Side-chain replacements in a nanobody against a MerR-type domain

The target is an HTH merR-type domain-containing protein from Bacillota, possibly just one domain of it. The binder is a 119-residue nanobody, numbered sequentially along its chain rather than by an antibody scheme.

Target sequence: MTISEVSTKFDLSQDTLRYYERIGLIPPVNRNKNGIREYTEEDCKWVDFIKCMRQSAGLPVEVLIEYVGLFQQGGPED

Starting nanobody: QVQLVESGGGLVQPGGSLRLSCAASGFTSSPAIIYWVRQAPGKGPEWLSHMSLSGRTSKYTDSVKGRFTISRDNAKNTLYLQMNSLKPDDTAVYYCVALSAYTPPGHYWGQGTQVTVSS

The predicted pose of the binder on its target:
Amino acid sequence: MTISEVSTKFDLSQDTLRYYERIGLIPPVNRNKNGIREYTEEDCKWVDFIKCMRQSAGLPVEVLIEYVGLFQQGGPED
Amino acid sequence: QVQLVESGGGLVQPGGSLRLSCAASGFTSSPAIIYWVRQAPGKGPEWLSHMSLSGRTSKYTDSVKGRFTISRDNAKNTLYLQMNSLKPDDTAVYYCVALSAYTPPGHYWGQGTQVTVSS
Repeated sequence: MTISEVSTKFDLSQDTLRYYERIGLIPPVNRNKNGIREYTEEDCKWVDFIKCMRQSAGLPVEVLIEYVGLFQQGGPED
Repeated sequence: QVQLVESGGGLVQPGGSLRLSCAASGFTSSPAIIYWVRQAPGKGPEWLSHMSLSGRTSKYTDSVKGRFTISRDNAKNTLYLQMNSLKPDDTAVYYCVALSAYTPPGHYWGQGTQVTVSS
């Protein structure tokens, strides 16, 4: 899926999706040969999870970044 | 089956103490992160405290700093919250929440334990 398609599906702005990736709230998204973000099904699971966790319990961003970092090699270090 | 079970709640006078426990079971490995949240009547959930995965650092919301202490026993898969100098404003249902390590992303909530602080 493209960033535009993900933005529509989860009702999140493209800037929010880029921000999530930049700060490590979601794992890094692969780019295709043209340098365009290609969201996988797994990437979409992370986007949905982070949206839900932010909405339901007000969990601090720092905790979610720590969590993502455990399972991703390319995530930002804290 | 994955379960989180809180215990240790009850009725206590202002200035009193309680220790909450959160027992995790049914995990094939320990949860990646486990933390405490409370929900007072008519209010949204409030994150209280978590411990870093290394166990080296603990973080607290401002309203409980200096009064509450988070700890864990990894051998028992149990998280604790020692609550001292309790106030009527601490009255809430207290939950533990776990973020899954085995099939990320994922989360689990306990059923909660009631804490009531009243004279």

The site is mostly helical. It includes the target's aromatic Trp46, Phe49, Tyr67 and Phe71, its aliphatic Met53, Leu59, Val63 and Leu70, and its charged Lys45 and Glu66. All structures and binding outcomes here come from computer prediction, and none has been measured. Every replacement is made in the binder's current lead, initially the starting nanobody.

1. Y35R and P104N change CDR1 Tyr35, which rests against the target's Leu59, and CDR3 Pro104, which lies on its Trp46 and Phe71. Relative to the current lead, the pair is predicted to strongly disfavor complex formation. Neither new residue can be placed reliably. Both bring polar groups to hydrophobic partners, a plausible cost, but their effects cannot be separated.

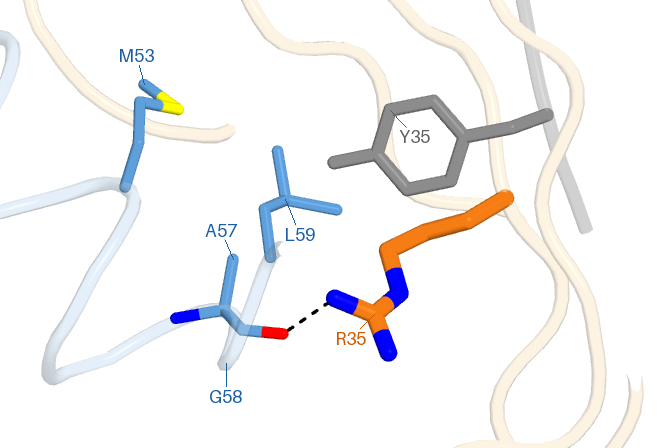
Y35R near the target's Met53, Ala57, Gly58 and Leu59, with the old side chain gray, the new one orange and target residues blue. Here and below, any dashes link polar atoms that lie close in one sampled model; the text goes by what most predictions agree on, which may be fewer bonds.

2. L99S and P105L both fall in CDR3, where Leu99 contacts the target's Tyr67 and Pro105 sits against its Lys45, Trp46 and Phe49. In predicted binding, this variant is inferior to the current lead. Its position on the target is uncertain. Serine offers less nonpolar surface and leucine lacks proline's backbone constraint, so either could be responsible.

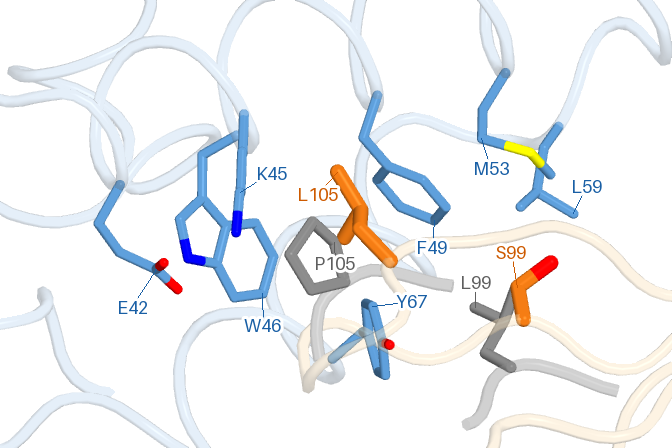
P105L and L99S laid onto the earlier design's pose, near the target's Lys45, Trp46, Phe49 and Tyr67.

3. P105V alone replaces the proline that meets the target's Lys45, Trp46 and Phe49. On computed evidence, it seems to hurt binding, and no dependable arrangement emerges. Valine is nonpolar and similar in size, so proline's ring shape or its restraint on the loop probably matters.

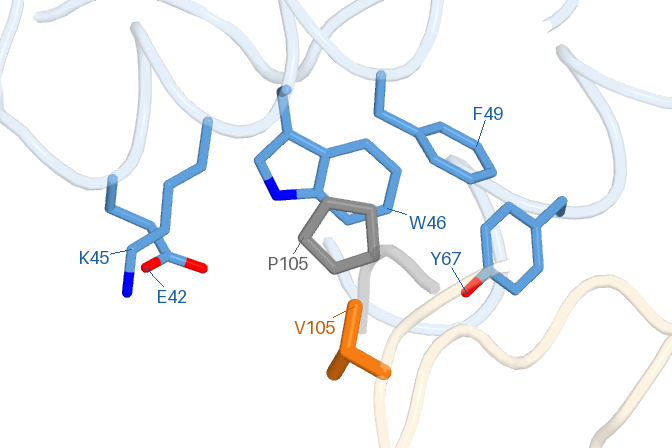
P105V laid onto the earlier design's pose, near the target's Lys45, Trp46 and Phe49.

4. S52N alters CDR2 Ser52, which grazes the target's Glu66, and G106M alters CDR3 Gly106, whose backbone hydrogen-bonds to its Tyr67. With both present, the binder's hold is expected to stay about the same. Asn52 still grazes Glu66, while Met106 loses the bond and only brushes Phe49 and Tyr67. CDR3 gains packing elsewhere as the binder's Ile33 and Leu53 lose contacts, which may even out. The lead is unchanged.

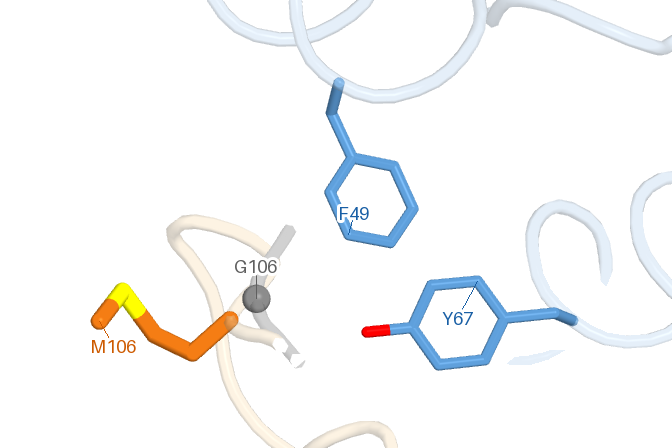
G106M beside the target's Phe49 and Tyr67.

5. A32Y enlarges CDR1 Ala32, which has no consistent contact with the target. The modelled result is a less stable complex, with no trustworthy placement for the tyrosine. A large ring may crowd the neighboring loops or the target, though no contacts are available to confirm this.

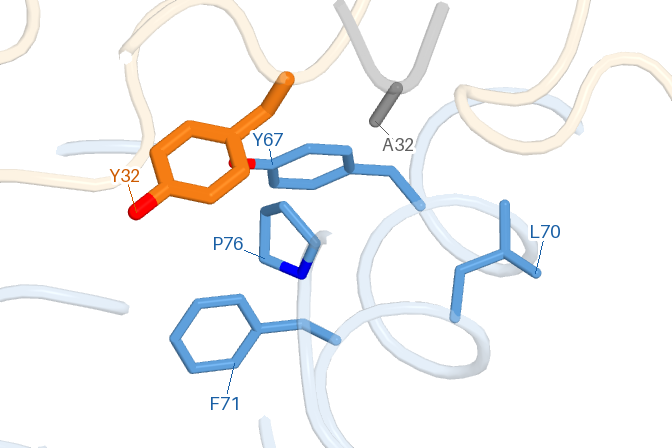
A32Y near the target's Tyr67, Leu70, Phe71 and Pro76.

6. S100D puts a negative charge at CDR3 Ser100, which hydrogen-bonds through its backbone to the target's Tyr67. Complex formation appears unaffected in the prediction, and the lead stays. Asp100 keeps the bond, as is reasonable for an interaction that uses no side-chain atoms of this residue.

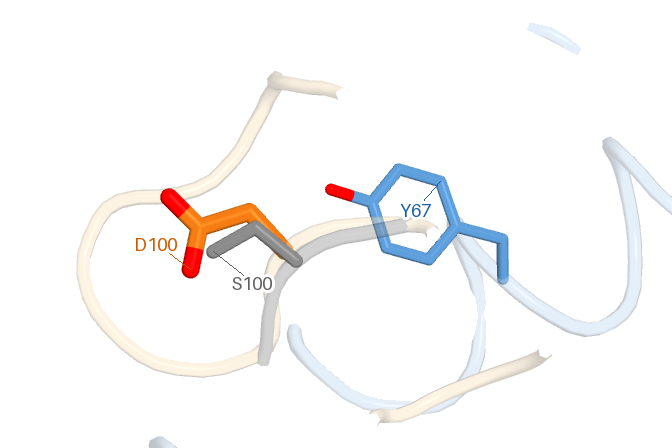
S100D beside the target's Tyr67.

7. Y102R and T103F replace the CDR3 residues Tyr102 and Thr103, neither of which steadily touches the target. The variant is predicted to be a superior binder and becomes the current lead. Arg102 only skims the target's Phe71, whereas Phe103 packs against its Glu42, Lys45 and Trp46. An aromatic ring suits tryptophan and the hydrocarbon stems of charged residues. This may outweigh lost contacts, including that of the binder's Pro104 with Trp46, although the pairing leaves the credit uncertain.

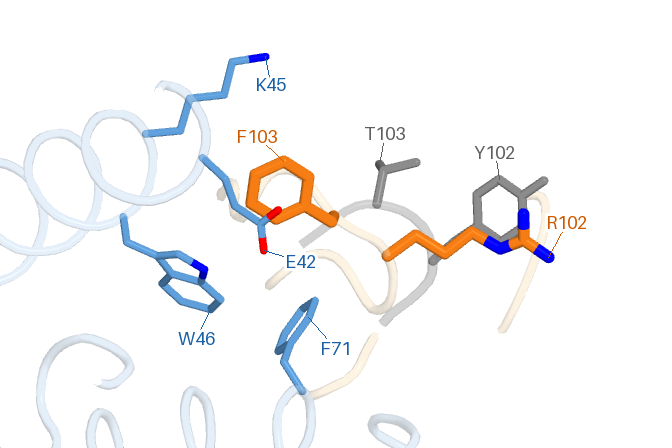
T103F and Y102R with the target's Glu42, Lys45, Trp46 and Phe71.

8. Y35S and L53V shrink CDR1 Tyr35, which lies on the target's Leu59, and CDR2 Leu53, now against its Pro76. The pair seems binding-neutral by computation and is not kept. Ser35 loses steady contact, and Val53 just reaches Pro76 and Asp78. New packing by the binder's Ile33 on Glu66 and His107 on Phe49 may compensate. Tyr35 thus looks dispensable in this setting.

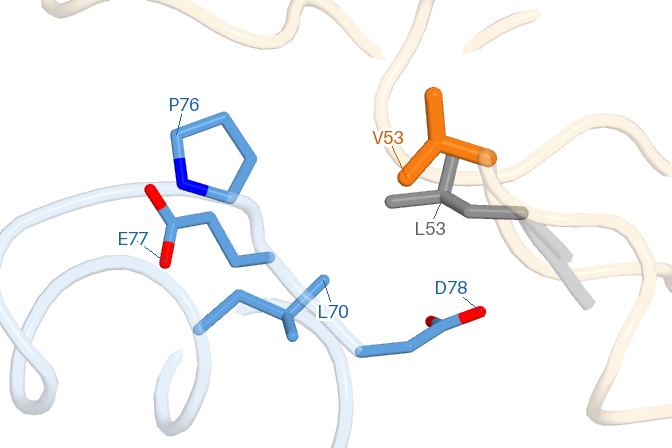
L53V near the target's Leu70, Pro76, Glu77 and Asp78.

9. S100P replaces the CDR3 serine whose backbone bonds to the target's Tyr67. With it, the binder's hold is predicted to tighten, and the variant becomes the current lead. The bond survives. The binder's Ile33 gains packing on the target's Glu66 and Leu70, and its Leu53 regains a backbone hydrogen bond to Glu66, while its Ala32 leaves Tyr67. The benefit may come from a small adjustment in how the loops sit.

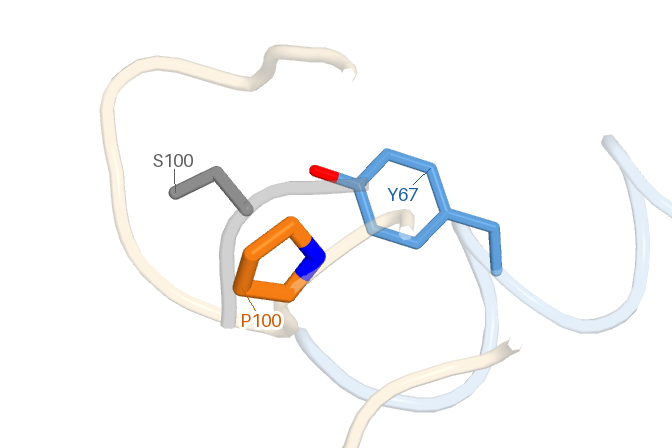
S100P beside the target's Tyr67.

10. H50M changes CDR2 His50, which contacts the target's Val63, and G106I changes the CDR3 glycine bonded to its Tyr67. Together they greatly destabilize the modelled complex, leaving neither residue with a credible position. Methionine gives up histidine's ring and polar nitrogens, and branched isoleucine restricts the backbone far more than glycine. Either could be the cause.

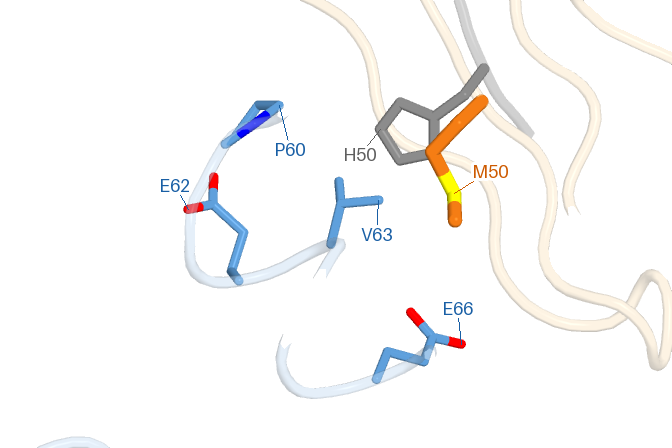
H50M near the target's Pro60, Glu62, Val63 and Glu66.

11. P105E and G106H alter adjacent CDR3 residues: Pro105, now nestled against the target's Trp46, Phe49 and Tyr67, and Gly106, bonded to Tyr67. Compared with the current lead, they are predicted to disfavor the complex heavily. No reliable binding arrangement is found. A carboxylate is a poor match for that aromatic patch, and even valine was unfavorable at 105, but His106 may contribute too.

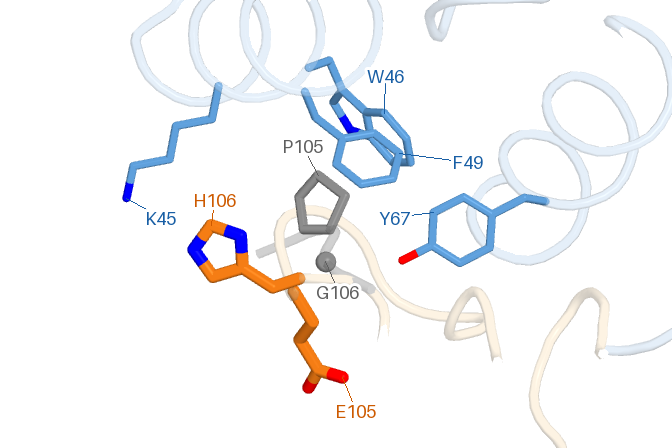
P105E and G106H laid onto the earlier design's pose, near the target's Lys45, Trp46, Phe49 and Tyr67.

12. A101V enlarges CDR3 Ala101, which touches the target's Leu70 and Phe71, and G106D replaces the glycine bonded to its Tyr67. The computed binding is superior, making this the current lead. Val101 meets the same partners with more nonpolar surface, while Asp106 loses the bond and only brushes Phe49 and Tyr67. The binder's Tyr35 gains the target's Val63, and its framework Pro45 reaches Ser56 and Ala57, although its Ile33 and Leu53 lose contacts. Fuller packing could explain the gain, but neither replacement is isolated.

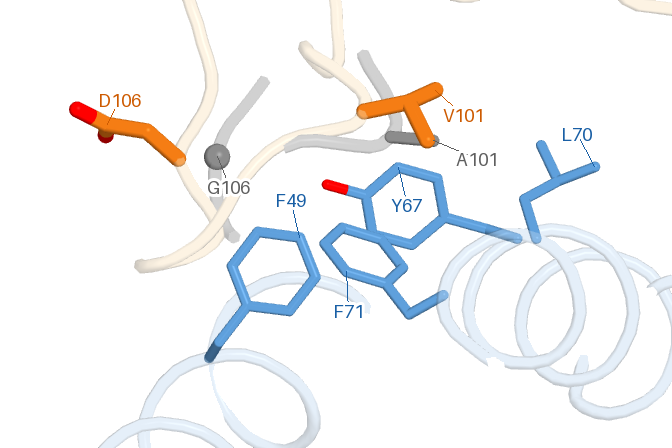
A101V and G106D with the target's Phe49, Tyr67, Leu70 and Phe71.

13. S52I changes CDR2 Ser52, currently without steady target contact, and L99V shortens CDR3 Leu99, which now packs on the target's Phe49, Met53 and Tyr67. The pair is predicted to hurt binding badly. Ile52 gains the target's Glu66 and Leu70, and further contacts appear elsewhere, but Val99 no longer reaches Met53. Lost reach at 99 or added bulk at 52 may be to blame. Extra contacts alone do not ensure a better design.

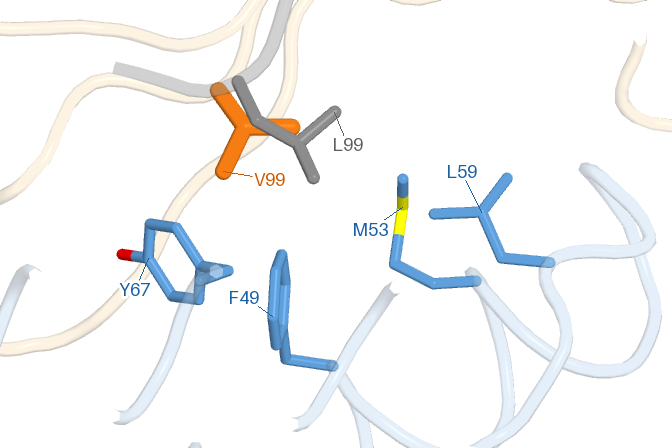
L99V with the target's Phe49, Met53, Leu59 and Tyr67.

14. S54G trims CDR2 Ser54, which makes no lasting target contact, and V101I extends the CDR3 valine on the target's Leu70 and Phe71. The binder's grip is expected to remain much as it is, so the lead stands. Gly54 stays clear of the target and Ile101 keeps both partners, suggesting that either branched hydrophobic residue serves at 101.

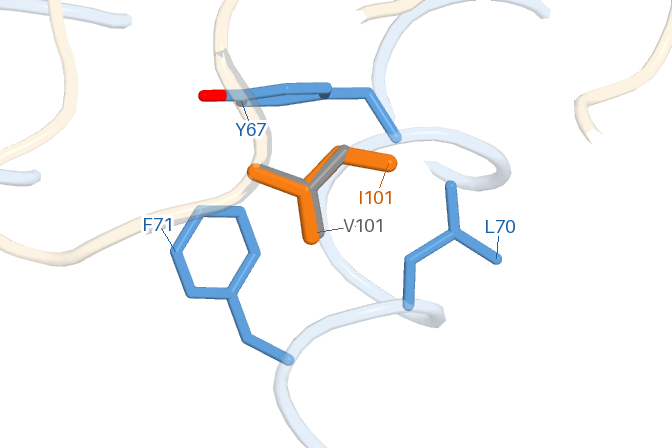
V101I with the target's Tyr67, Leu70 and Phe71.

15. P100T replaces the CDR3 proline whose backbone bonds to the target's Tyr67. The predicted stability of the complex is essentially unchanged, and proline is retained. Thr100 preserves the bond, and the binder's Leu99 adds contact with the target's Leu59. Proline's earlier advantage over serine therefore does not seem to demand a ring, at least in this lead.

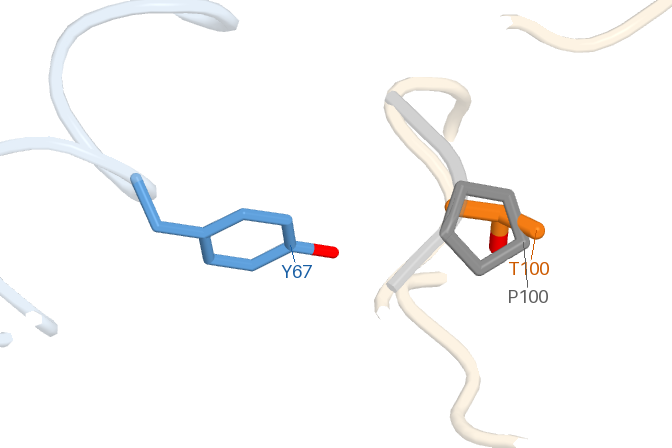
P100T beside the target's Tyr67.

16. V101T and D106I change CDR3 Val101, packed on the target's Leu70 and Phe71, and Asp106, in light contact with its Phe49 and Tyr67. Against the current lead, the pair seems to disfavor the modelled complex. Thr101 only grazes its partners, and Ile106 just brushes Phe49. Exchanging a methyl for a hydroxyl likely weakens the hydrophobic fit, but isoleucine at 106 has now appeared in another unfavorable pair and remains suspect.

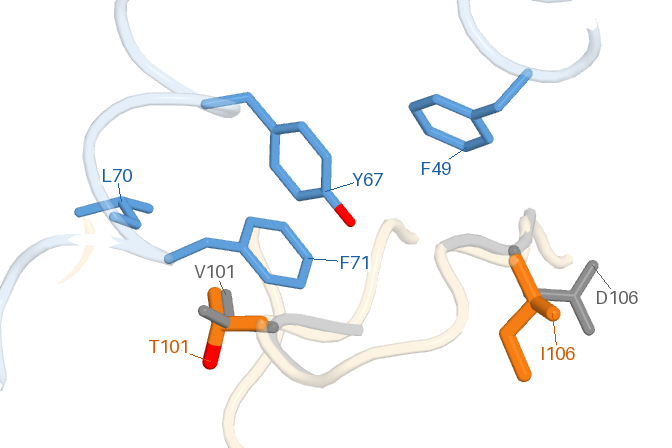
V101T and D106I with the target's Phe49, Tyr67, Leu70 and Phe71.

17. R102I removes the charge from CDR3 Arg102, which skims the target's Phe71. Predicted binding is on par with the current lead, which stays. Ile102 makes the same faint contact. Such different side chains faring alike suggests that this position contributes little, and points toward Phe103 as the source of the gain in variant 7.

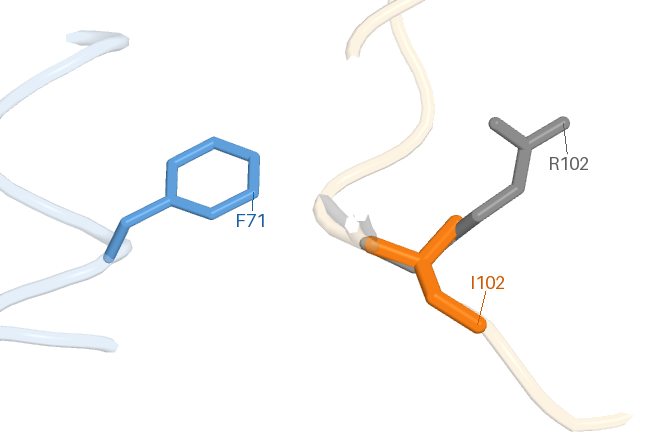
R102I near the target's Phe71.

18. L53R changes CDR2 Leu53, now on the target's Leu70, and F103G strips the CDR3 ring from its Glu42, Lys45 and Trp46. By prediction, the pair is very harmful to binding. Arg53 only grazes the target's Gly75 and Glu77, Gly103 merely brushes Phe71, and the binder's Val101 loses its packing on Phe71. Losing the aromatic anchor is a likely cause, though the lost leucine contact may add to it.

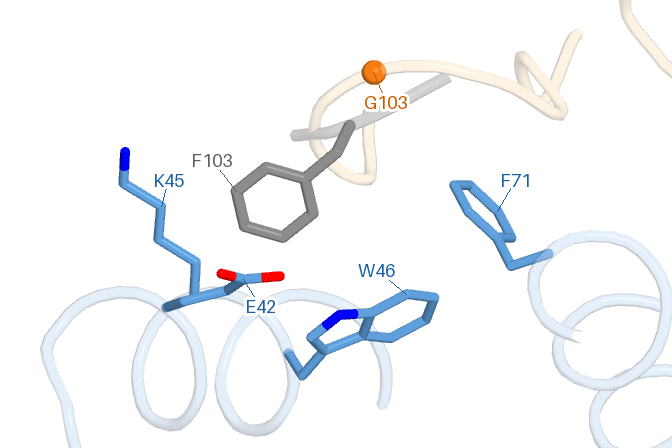
F103G with the target's Glu42, Lys45, Trp46 and Phe71.

The best design overall is variant 12, which carries S100P, A101V, Y102R, T103F and G106D, all in CDR3. It is predicted to bind far better than the starting nanobody, and its interface is modelled with confidence.

Final nanobody: QVQLVESGGGLVQPGGSLRLSCAASGFTSSPAIIYWVRQAPGKGPEWLSHMSLSGRTSKYTDSVKGRFTISRDNAKNTLYLQMNSLKPDDTAVYYCVALPVRFPPDHYWGQGTQVTVSS

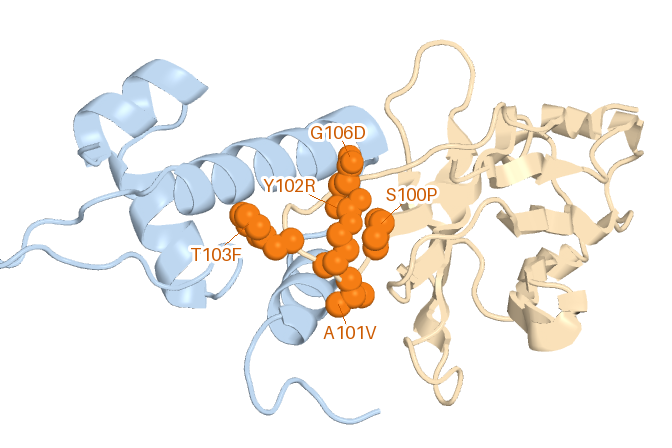
The whole final complex, with the target pale blue, the binder pale orange and side chains that differ from the start as orange spheres.

For this target, the predictions favor a CDR3 that covers the hydrophobic helical surface with well-fitted nonpolar side chains. They favor leucine at 99 against the target's Phe49, Met53 and Tyr67, valine or isoleucine at 101 against Leu70 and Phe71, phenylalanine at 103 against Glu42, Lys45 and Trp46, and proline at 105 against Trp46 and Phe49. Position 100 supplies a backbone hydrogen bond to Tyr67, with proline or threonine doing about equally well. Position 102 is permissive, and 106 can carry aspartate or methionine in the combinations tried.

Other binder residues complete the modelled interface. His107 covers the target's Phe49, Cys52 and Met53, while Ile33 and Leu53 meet its Leu70. His50 hydrogen-bonds to the target's Glu66, and Lys59 forms a salt bridge with it. In the framework, Trp47 lies on the target's Leu59, Pro60 and Val63, and Pro45 and Trp109 on its Ser56 and Ala57.

The predictions argue most directly against replacing the binder's Pro105 or placing a large ring at 32. With less certainty, because the replacements came in pairs, they discourage shortening Leu99, making 101 polar, removing the ring at 103, replacing His50 or Pro104, and introducing arginine at 35 or 53, isoleucine at 52 or 106, or histidine at 106.